# Side-chain swaps in a minibinder against a DUF1476 family protein

A phenylalanine on one of the target's helices stood out in this site, a large aromatic ring among small alanine and threonine neighbours. The target was a DUF1476 family protein from Rhodobacterales, and the binder was a 70-residue helical miniprotein. All structures and binding outcomes here were computed, not measured.

Target sequence: MTTFDDREAAFENKFAHDETMKFAATARACKRVALWVARCLGMGREDAENYAQNLMMDDIHEAGHSDFMARLRQDLRGRIPDADLHRKMDEELATAMDEIQSDPSLNPA

Starting binder: MSPRSSLFFIRLMFADNDEELEELERKIEEVLREFEKNENLSPRERIARRIFRNLLRIVRRRRRRRRRRR

Structure prediction before any mutation:
Amino acid sequence: MTTFDDREAAFENKFAHDETMKFAATARACKRVALWVARCLGMGREDAENYAQNLMMDDIHEAGHSDFMARLRQDLRGRIPDADLHRKMDEELATAMDEIQSDPSLNPA
Amino acid sequence: MSPRSSLFFIRLMFADNDEELEELERKIEEVLREFEKNENLSPRERIARRIFRNLLRIVRRRRRRRRRRR
């Protein structure tokens, strides 16, 4: 009987699914916040995409994304209050979570 | 989530054409072949393998959807 092996595999699959969903939602939110900041800084569409991609690629080695938010704050140079930046991030995280959970294409099979 | 998995997710988010998606698909398949060489994967490695299988499914689905665009 292999019920323990079956439960281990099920746990691992669920963990991988949850990690995939959590990362997808967080990454989507980070991209949208970075693009929003780029717009506030007057960047055109192509420059905004490059800004967001570079910022996110530099952040992949850090847990918690504290450097990501700090770099946005630094680039804004006070143009947007810190509270508004954090509120924007919270809103985009909530939105991304809803969108990812509602999208069958991201549901693990 | 590992830095390697995160890198592929970010590249997928910014992919703008089928050529970039095809490249990502090839590289993900290569990573999965690396896992196949090891018969005794650790629990962490099995989870990583599943995450890459999830990524592959997402890329393939996106490529199919792009073929249906007008």
């Amino acid at each position: 009987m292999t019920t323990f092996d079956d439960r281990e595999a099920a746990f691992e699959n669920k963990f991988a699914h949850d990690e995939t969903m959590k990362f997808a939602a967080t990454a989507r939110a980070c991209k949208r916040v970075a693009l929003w900041v780029a717009r506030c800084l007057g960047m055109g569409r192509e420059d905004a995409e490059n800004y967001a991609q570079n910022l996110m690629m530099d952040d992949i080695h850090e847990a918690g994304h504290s450097d990501f938010m700090a770099r946005l704050r630094q680039d804004l140079r006070g143009r947007i209050p810190d509270a508004d930046l954090h509120r924007k991030m919270d809103e985009e995280l909530a939105t991304a979570m809803d969108e990812i959970q509602s999208d069958p294409s991201l549901n693990p099979a | 989530m590992s830095p390697r998995s995160s890198l592929f997710f970010i590249r997928l988010m910014f992919a703008d054409n089928d050529e970039e998606l095809e490249e990502l698909e090839r590289k993900i398949e290569e990573v999965l072949r690396e896992f196949e060489k090891n018969e005794n994967l650790s629990p962490r490695e099995r989870i990583a393998r599943r995450i890459f299988r999830n990524l592959l499914r997402i890329v393939r689905r996106r490529r199919r959807r792009r073929r249906r665009r007008r």

The binder's first helix lay against target Phe23, Met56, Met57 and Ile60. Its third helix ran past target Glu12 and Ala16 and reached the loop around Ser105. Each candidate was made from the best design so far, called the template, and compared with it.

## I47F/N54Q

Predicted affinity for the target after I47F/N54Q was sharply reduced. Binder Ile47 had packed against target Glu12, Phe15 and Ala16, while Asn54 only grazed Ala16, His17 and Thr20. The candidate could not be placed reliably on the target. Both swaps added bulk and may have crowded that helix, but their effects could not be separated.

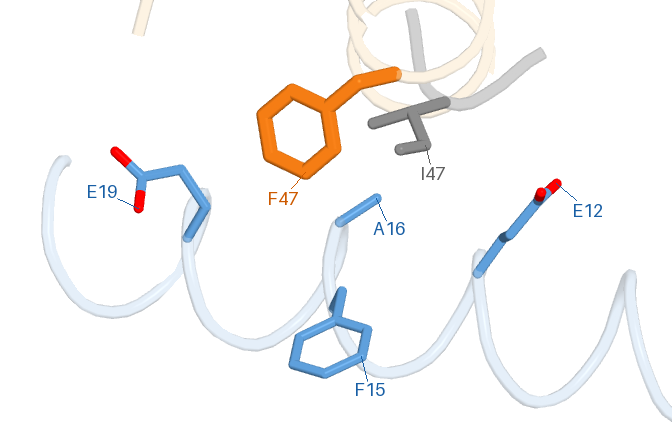
I47F beside target Glu12, Phe15, Ala16 and Glu19, with the old side chain gray, the new one orange and target residues blue. Only one of the repeated predictions is pictured each time, with dashes for its possible hydrogen bonds; the discussion ignores those that don't recur across predictions.

## M13K/R57M

Binding was examined for M13K/R57M, and the prediction was a large loss relative to the template. Binder Met13 had rested on target Ala27, Lys31 and Met56, with a backbone hydrogen bond to Lys31; Arg57 merely brushed target Ser105. No dependable bound structure emerged. A positive charge among nonpolar groups and beside Lys31 was a plausible cause, though untested alone.

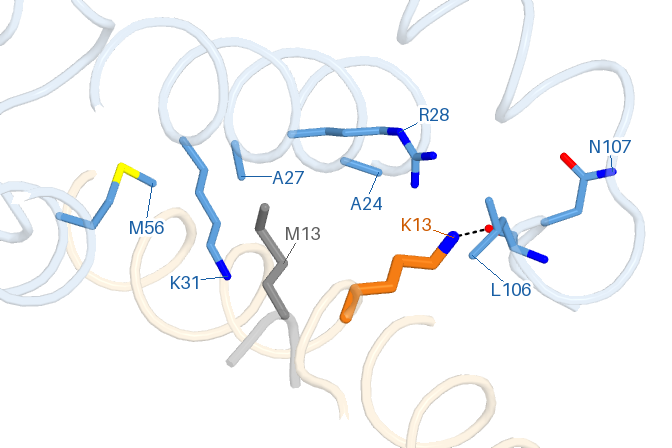
M13K near target Ala27, Arg28, Lys31 and Met56.

## F9Y/F14N

For F9Y/F14N, modelled binding was far weaker than the template's. Binder Phe9 had covered target Thr20, Phe23 and Ala24, and Phe14 had sat among Lys31, Ala52, Gln53 and Met56. The candidate's placement was uncertain. Adding a hydroxyl to one ring and replacing the other with a small amide could each have spoiled the packing.

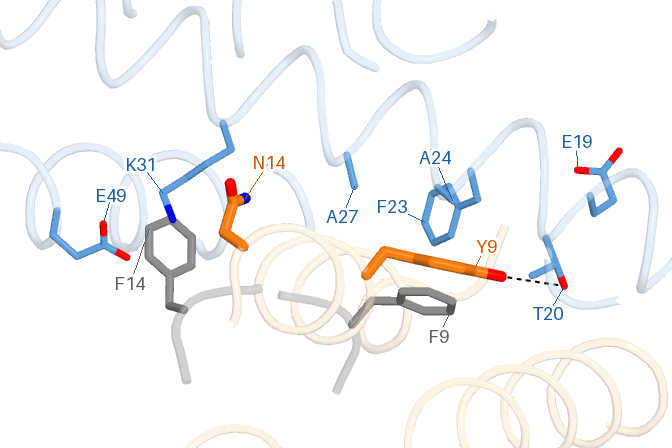
F9Y/F14N with target Thr20, Phe23, Ala24 and Lys31.

## F9R/I47M

Predicted affinity after F9R/I47M fell steeply. The swaps removed the binder's ring from target Phe23 and its branched side chain from Phe15, and no trustworthy complex was obtained. Arginine may have suited the largely nonpolar patch poorly, or flexible methionine may have fitted less snugly than isoleucine.

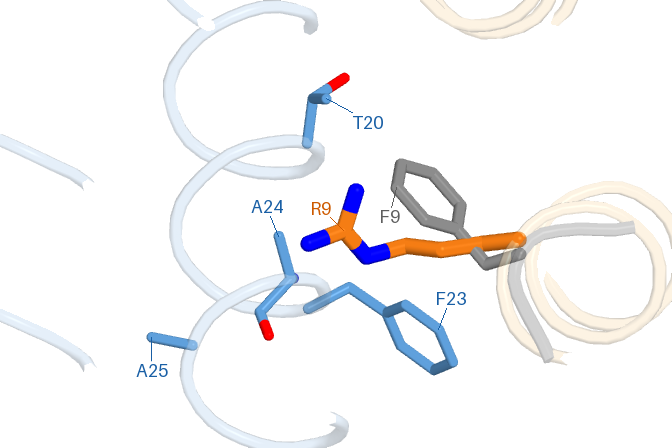
F9R laid onto the earlier design's pose, by target Thr20, Phe23 and Ala24.

## F14S/R57W

The computed result for F14S/R57W was a large loss against the template. Serine was too short to replace binder Phe14 across target Lys31, Ala52, Gln53 and Met56, while tryptophan added bulk at a marginal contact. Again the binding mode was unresolved. Together with the earlier asparagine, this suggested that small polar residues left position 14 underfilled, although both came with a second swap.

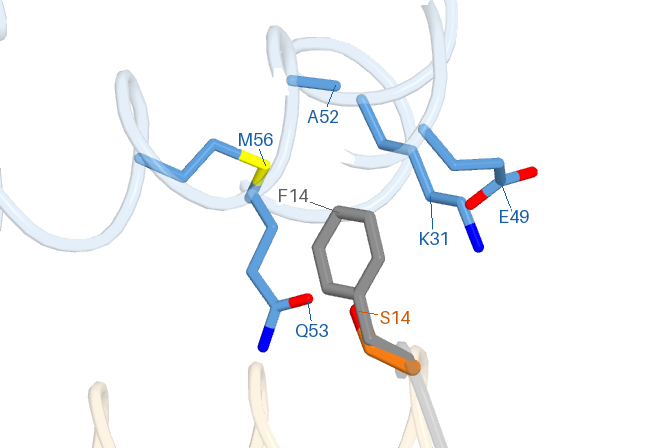
F14S laid onto the earlier design's pose, among target Lys31, Ala52, Gln53 and Met56.

## R50A

With R50A, modelled binding was stronger than the template's. Binder Arg50 had hydrogen-bonded to target Asn13 and packed against Asn13 and Ala16; alanine touched both only lightly. This lone swap thus helped despite removing contacts. Perhaps the long, charged side chain cost more to confine than its hydrogen bond repaid. The candidate became the template.

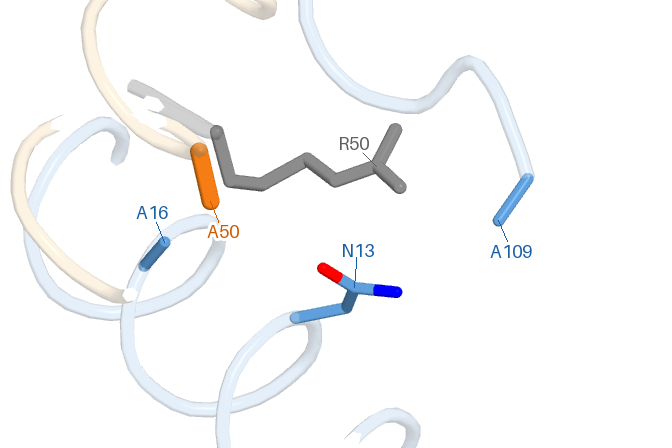
R50A opposite target Asn13 and Ala16.

## R11F/I51M

Predicted affinity after R11F/I51M was greatly reduced. Binder Phe11 lay on target Met57, as arginine had. Met51 kept isoleucine's contact with target Ala16 and extended to Glu19, while binder Met1 lost its backbone hydrogen bond to that glutamate. The longer side chain may have disturbed this corner, but the contacts did not explain so large a drop.

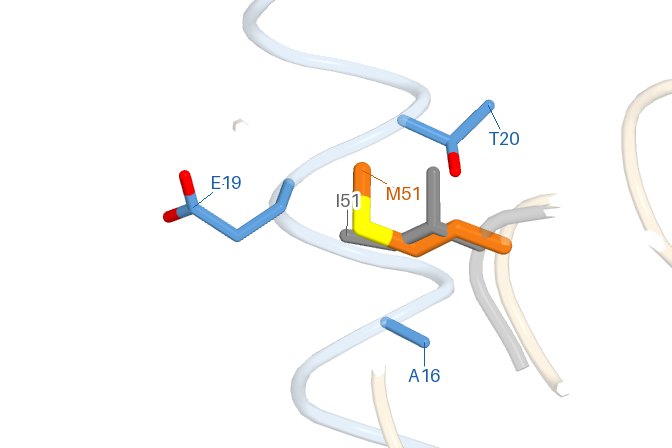
I51M beside target Ala16, Glu19 and Thr20.

## S6K/L7M

Calculations on S6K/L7M gave a gain in binding over the template. Binder Lys6 retained serine's packing on target Phe23 and Ile60 and added hydrogen bonds to the backbone of Ile60 and Glu62. Lysine suits such a spot, since its hydrocarbon stem can cover nonpolar groups while its amine reaches carbonyls at a helix end.

Binder Met7 kept target Met57 but gave up Ile60, which binder Pro3 now touched. Elsewhere, binder Met1 gained packing on target Glu19, and Ile58 left target Leu106. Neither swap was isolated, and both were carried forward.

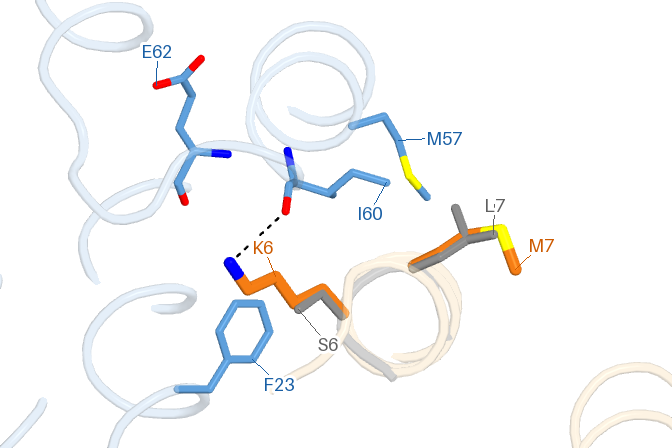
S6K/L7M with target Phe23, Met57, Ile60 and Glu62.

## R69P

For R69P, computed binding was on par with the template's. Neither arginine nor proline made a lasting target contact from the binder's tail, consistent with a position outside the interface. Binder Phe9 picked up target Pro108 without evident benefit, and the template was kept.

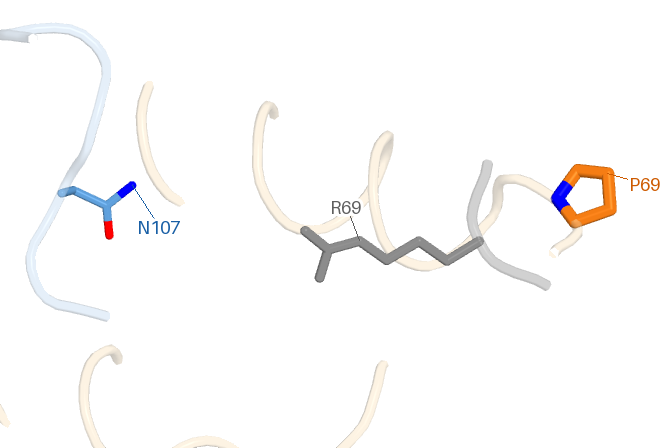
R69P with target Asn107.

## A50G

Predicted affinity after A50G was essentially unchanged. Binder Ala50 had skimmed target Asn13 and Ala16, and glycine skimmed only Ala16. Binder Asn54 gained packing on target Thr20, and Arg65 a hydrogen bond to Ser105. The earlier gain therefore seemed to come from removing arginine more than from alanine's methyl group. Alanine stayed.

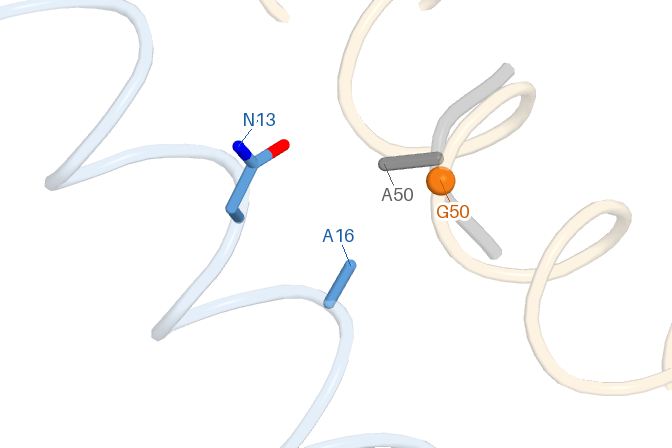
A50G opposite target Asn13 and Ala16.

## R65T

The prediction for R65T was parity with the template. Threonine lost the faint contact between binder Arg65 and target Ser105. Meanwhile binder Phe9 gained target Thr20 and Pro108, and Ile58 regained Leu106. The arginine appeared dispensable, but the swap offered no advantage and was set aside.

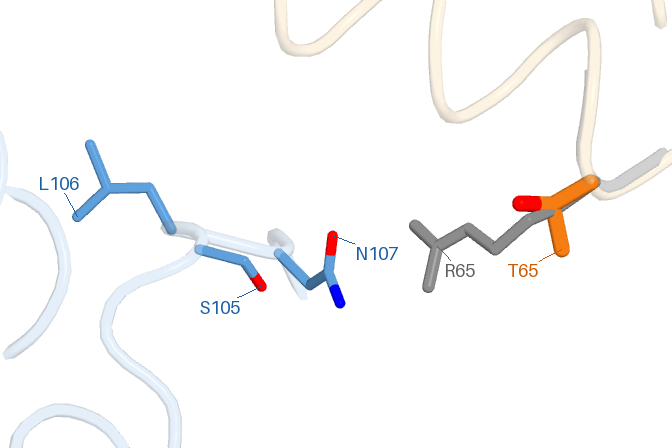
R65T near target Ser105, Leu106 and Asn107.

## K6Y/F14H

With K6Y/F14H, modelled binding roughly matched the template's. Binder Tyr6 gave up lysine's backbone hydrogen bonds but spread over target Phe23, Thr26, Ala27, Ile60 and His65. His14 held target Lys31, Ala52 and Gln53 while losing phenylalanine's contacts with Glu49 and Met56. Nearby contacts shifted too, with binder Ile10 leaving target Phe23.

Histidine's flat ring may have partly substituted for phenylalanine, or tyrosine's wider packing may have offset a loss. Neither swap was retained.

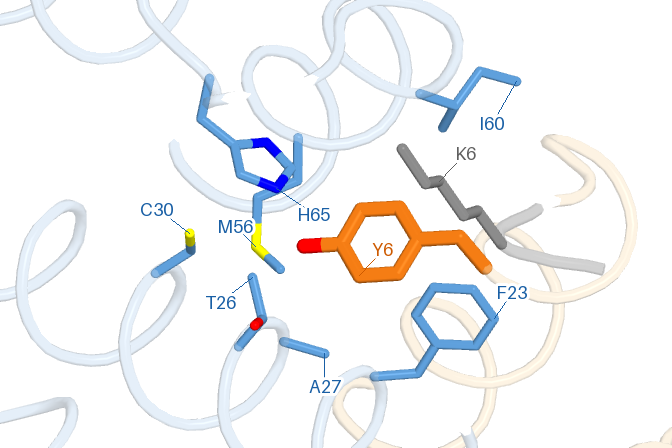
K6Y among target Phe23, Thr26, Ala27, Ile60 and His65.

## M7V

Predicted affinity after M7V stayed about the same. Valine packed on target Met57 just as binder Met7 had, so a shorter nonpolar side chain apparently sufficed. Binder Lys6 lost its hydrogen bond to the target's Glu62 backbone, suggesting that this bond was not essential. Methionine remained in the template.

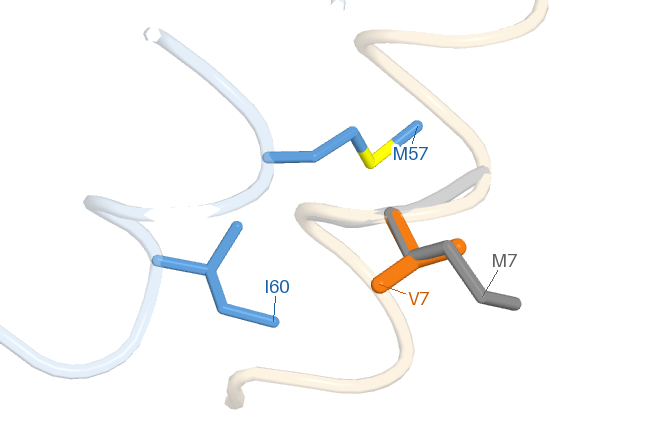
M7V beside target Met57 and Ile60.

## R46S/A50P

Computed binding for R46S/A50P came out level with the template. Binder Arg46 had formed salt bridges with target Glu8 and Glu12, whereas serine scarcely reached Glu12. Pro50 packed on target Ala16 more fully than alanine had. Binder Ile47 lost Glu12, while Phe9 and Leu12 gained target Pro108. The salt bridges may have been worth little, as exposed ones often are, or the new packing compensated. The template stood.

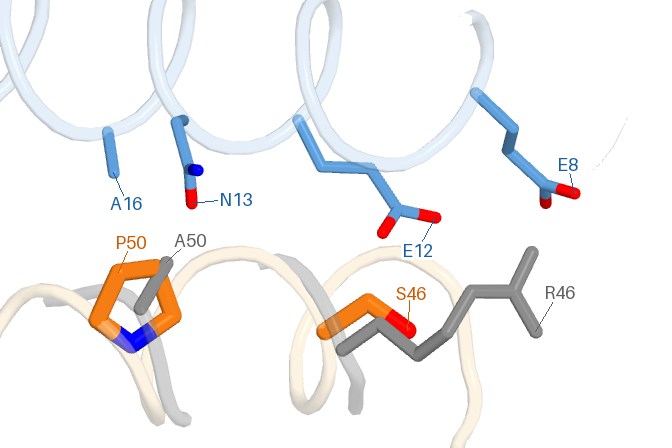
R46S/A50P with target Glu8, Glu12, Asn13 and Ala16.

## F14I/I58R

For F14I/I58R, modelled binding was much weaker than the template's. Binder Phe14 had spanned target Lys31, Glu49, Ala52, Gln53 and Met56, while Ile58 made only glancing contact with Thr20. No credible complex was found. Isoleucine is nonpolar but not flat, so ring shape may have mattered at position 14, though the new charge at 58 could also have been responsible.

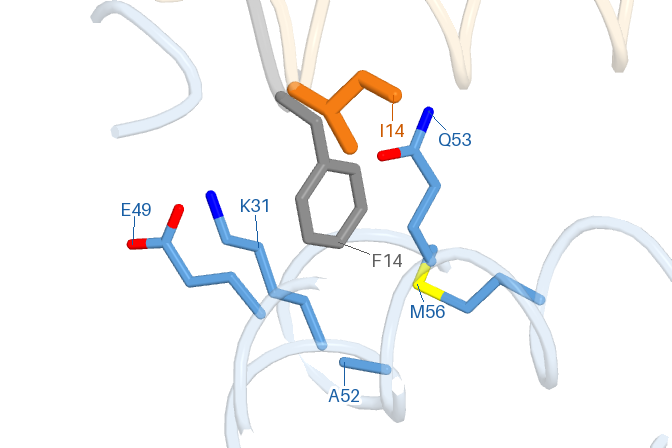
F14I laid onto the earlier design's pose, among target Lys31, Glu49, Ala52, Gln53 and Met56.

## F9H/I51T

Predicted affinity after F9H/I51T showed no clear change. Binder His9 preserved phenylalanine's packing on target Phe23 and Ala24, suggesting that a compact ring could serve even when more polar. Thr51 traded isoleucine's packing on target Ala16 for light contact with Ala16 and Thr20, and binder Arg65 gained a hydrogen bond to target Ser105. The pair was not adopted.

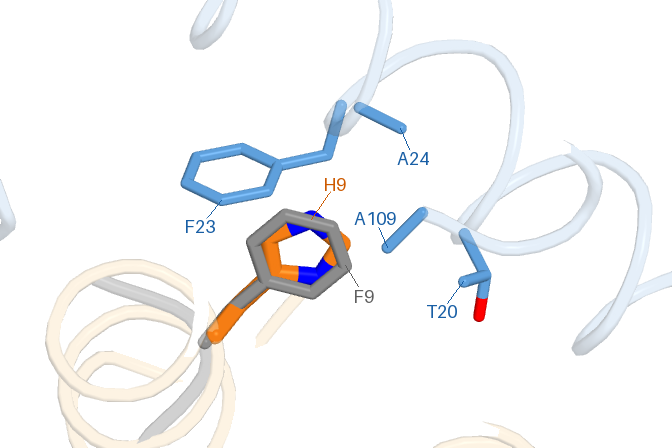
F9H against target Thr20, Phe23 and Ala24.

## R11K

The calculation for R11K gave binding equivalent to the template's. Lysine lay on target Met57 as binder Arg11 had. Both offer a hydrocarbon stem and a positive tip, which probably made them interchangeable here. Arginine was kept.

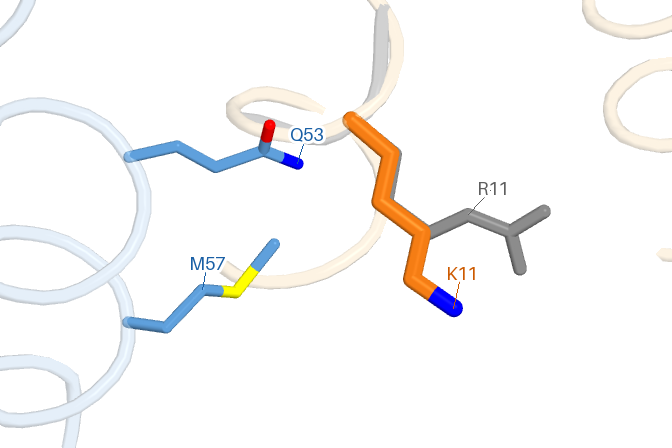
R11K near target Gln53 and Met57.

## I51T/N54I

With I51T/N54I, modelled binding was stronger than the template's. Binder Asn54 had hydrogen-bonded to target Thr20; isoleucine instead packed against Ala16 and His17. Thr51 loosened the earlier contact with Ala16, only brushing it, Glu19 and Thr20. Binder Met1 and Phe9 gained target Thr20, and Phe9 also reached Pro108.

Since I51T had brought no gain alongside F9H, the nonpolar packing of Ile54 was the likelier contributor, although it was never tested alone. Both swaps were carried forward.

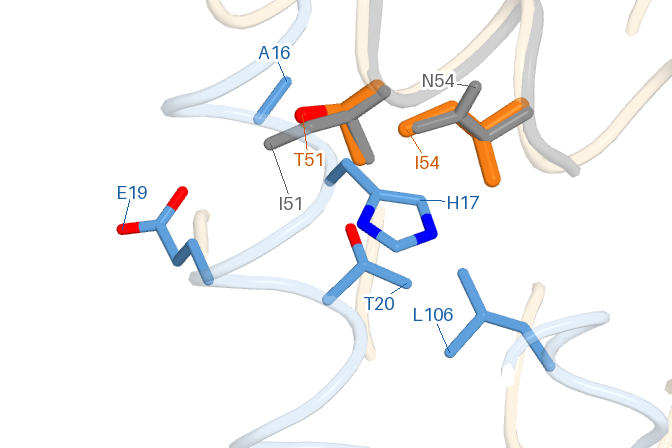
I51T/N54I with target Ala16, His17, Glu19 and Thr20.

## The resulting design

The last template was the best overall, carrying S6K/L7M/R50A/I51T/N54I. Its predicted binding was far better than the starting binder's, and its interface was modelled with confidence.

Final binder: MSPRSKMFFIRLMFADNDEELEELERKIEEVLREFEKNENLSPRERIARATFRILLRIVRRRRRRRRRRR

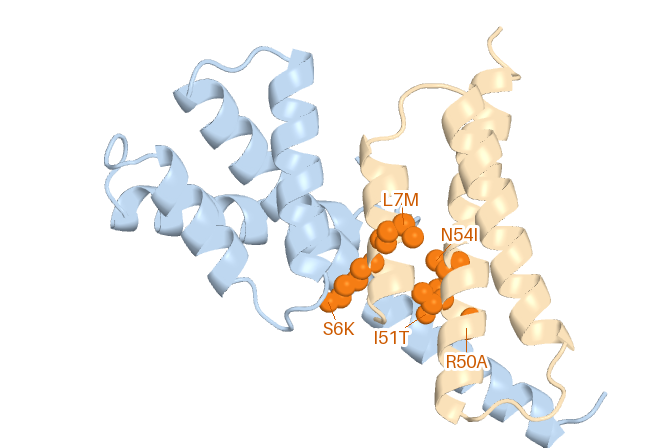
The whole final complex, with the target pale blue, the binder pale orange and side chains that differ from the start as orange spheres.

## What the target wants from a binder

The predictions favored a largely nonpolar face on the binder's first helix, with Phe9, Ile10, Met13 and Phe14 covering target Phe23, Ala27, Lys31, Met56 and Met57. Compact rings suited positions 9 and 14, where histidine was tolerated in paired swaps. Position 6 did well with lysine reaching the target's Ile60 backbone, and tyrosine was tolerated alongside His14. Against target Met57, methionine or valine served at 7, and arginine or lysine at 11.

On the third helix, the predictions favored Ile47 against target Phe15, a small residue at 50, and Thr51 paired with Ile54 around target Ala16 and His17. Binder positions 65 and 69 mattered little, and the salt bridges from Arg46 appeared replaceable.

Arginine at 50 was the clearest thing to avoid, because its removal was tested alone. Other warnings came from paired swaps and were less certain: non-aromatic residues at 14, arginine or tyrosine at 9, lysine at 13, phenylalanine at 11, phenylalanine or methionine at 47, methionine at 51, glutamine at 54 and arginine at 58 all appeared only in candidates with large predicted losses.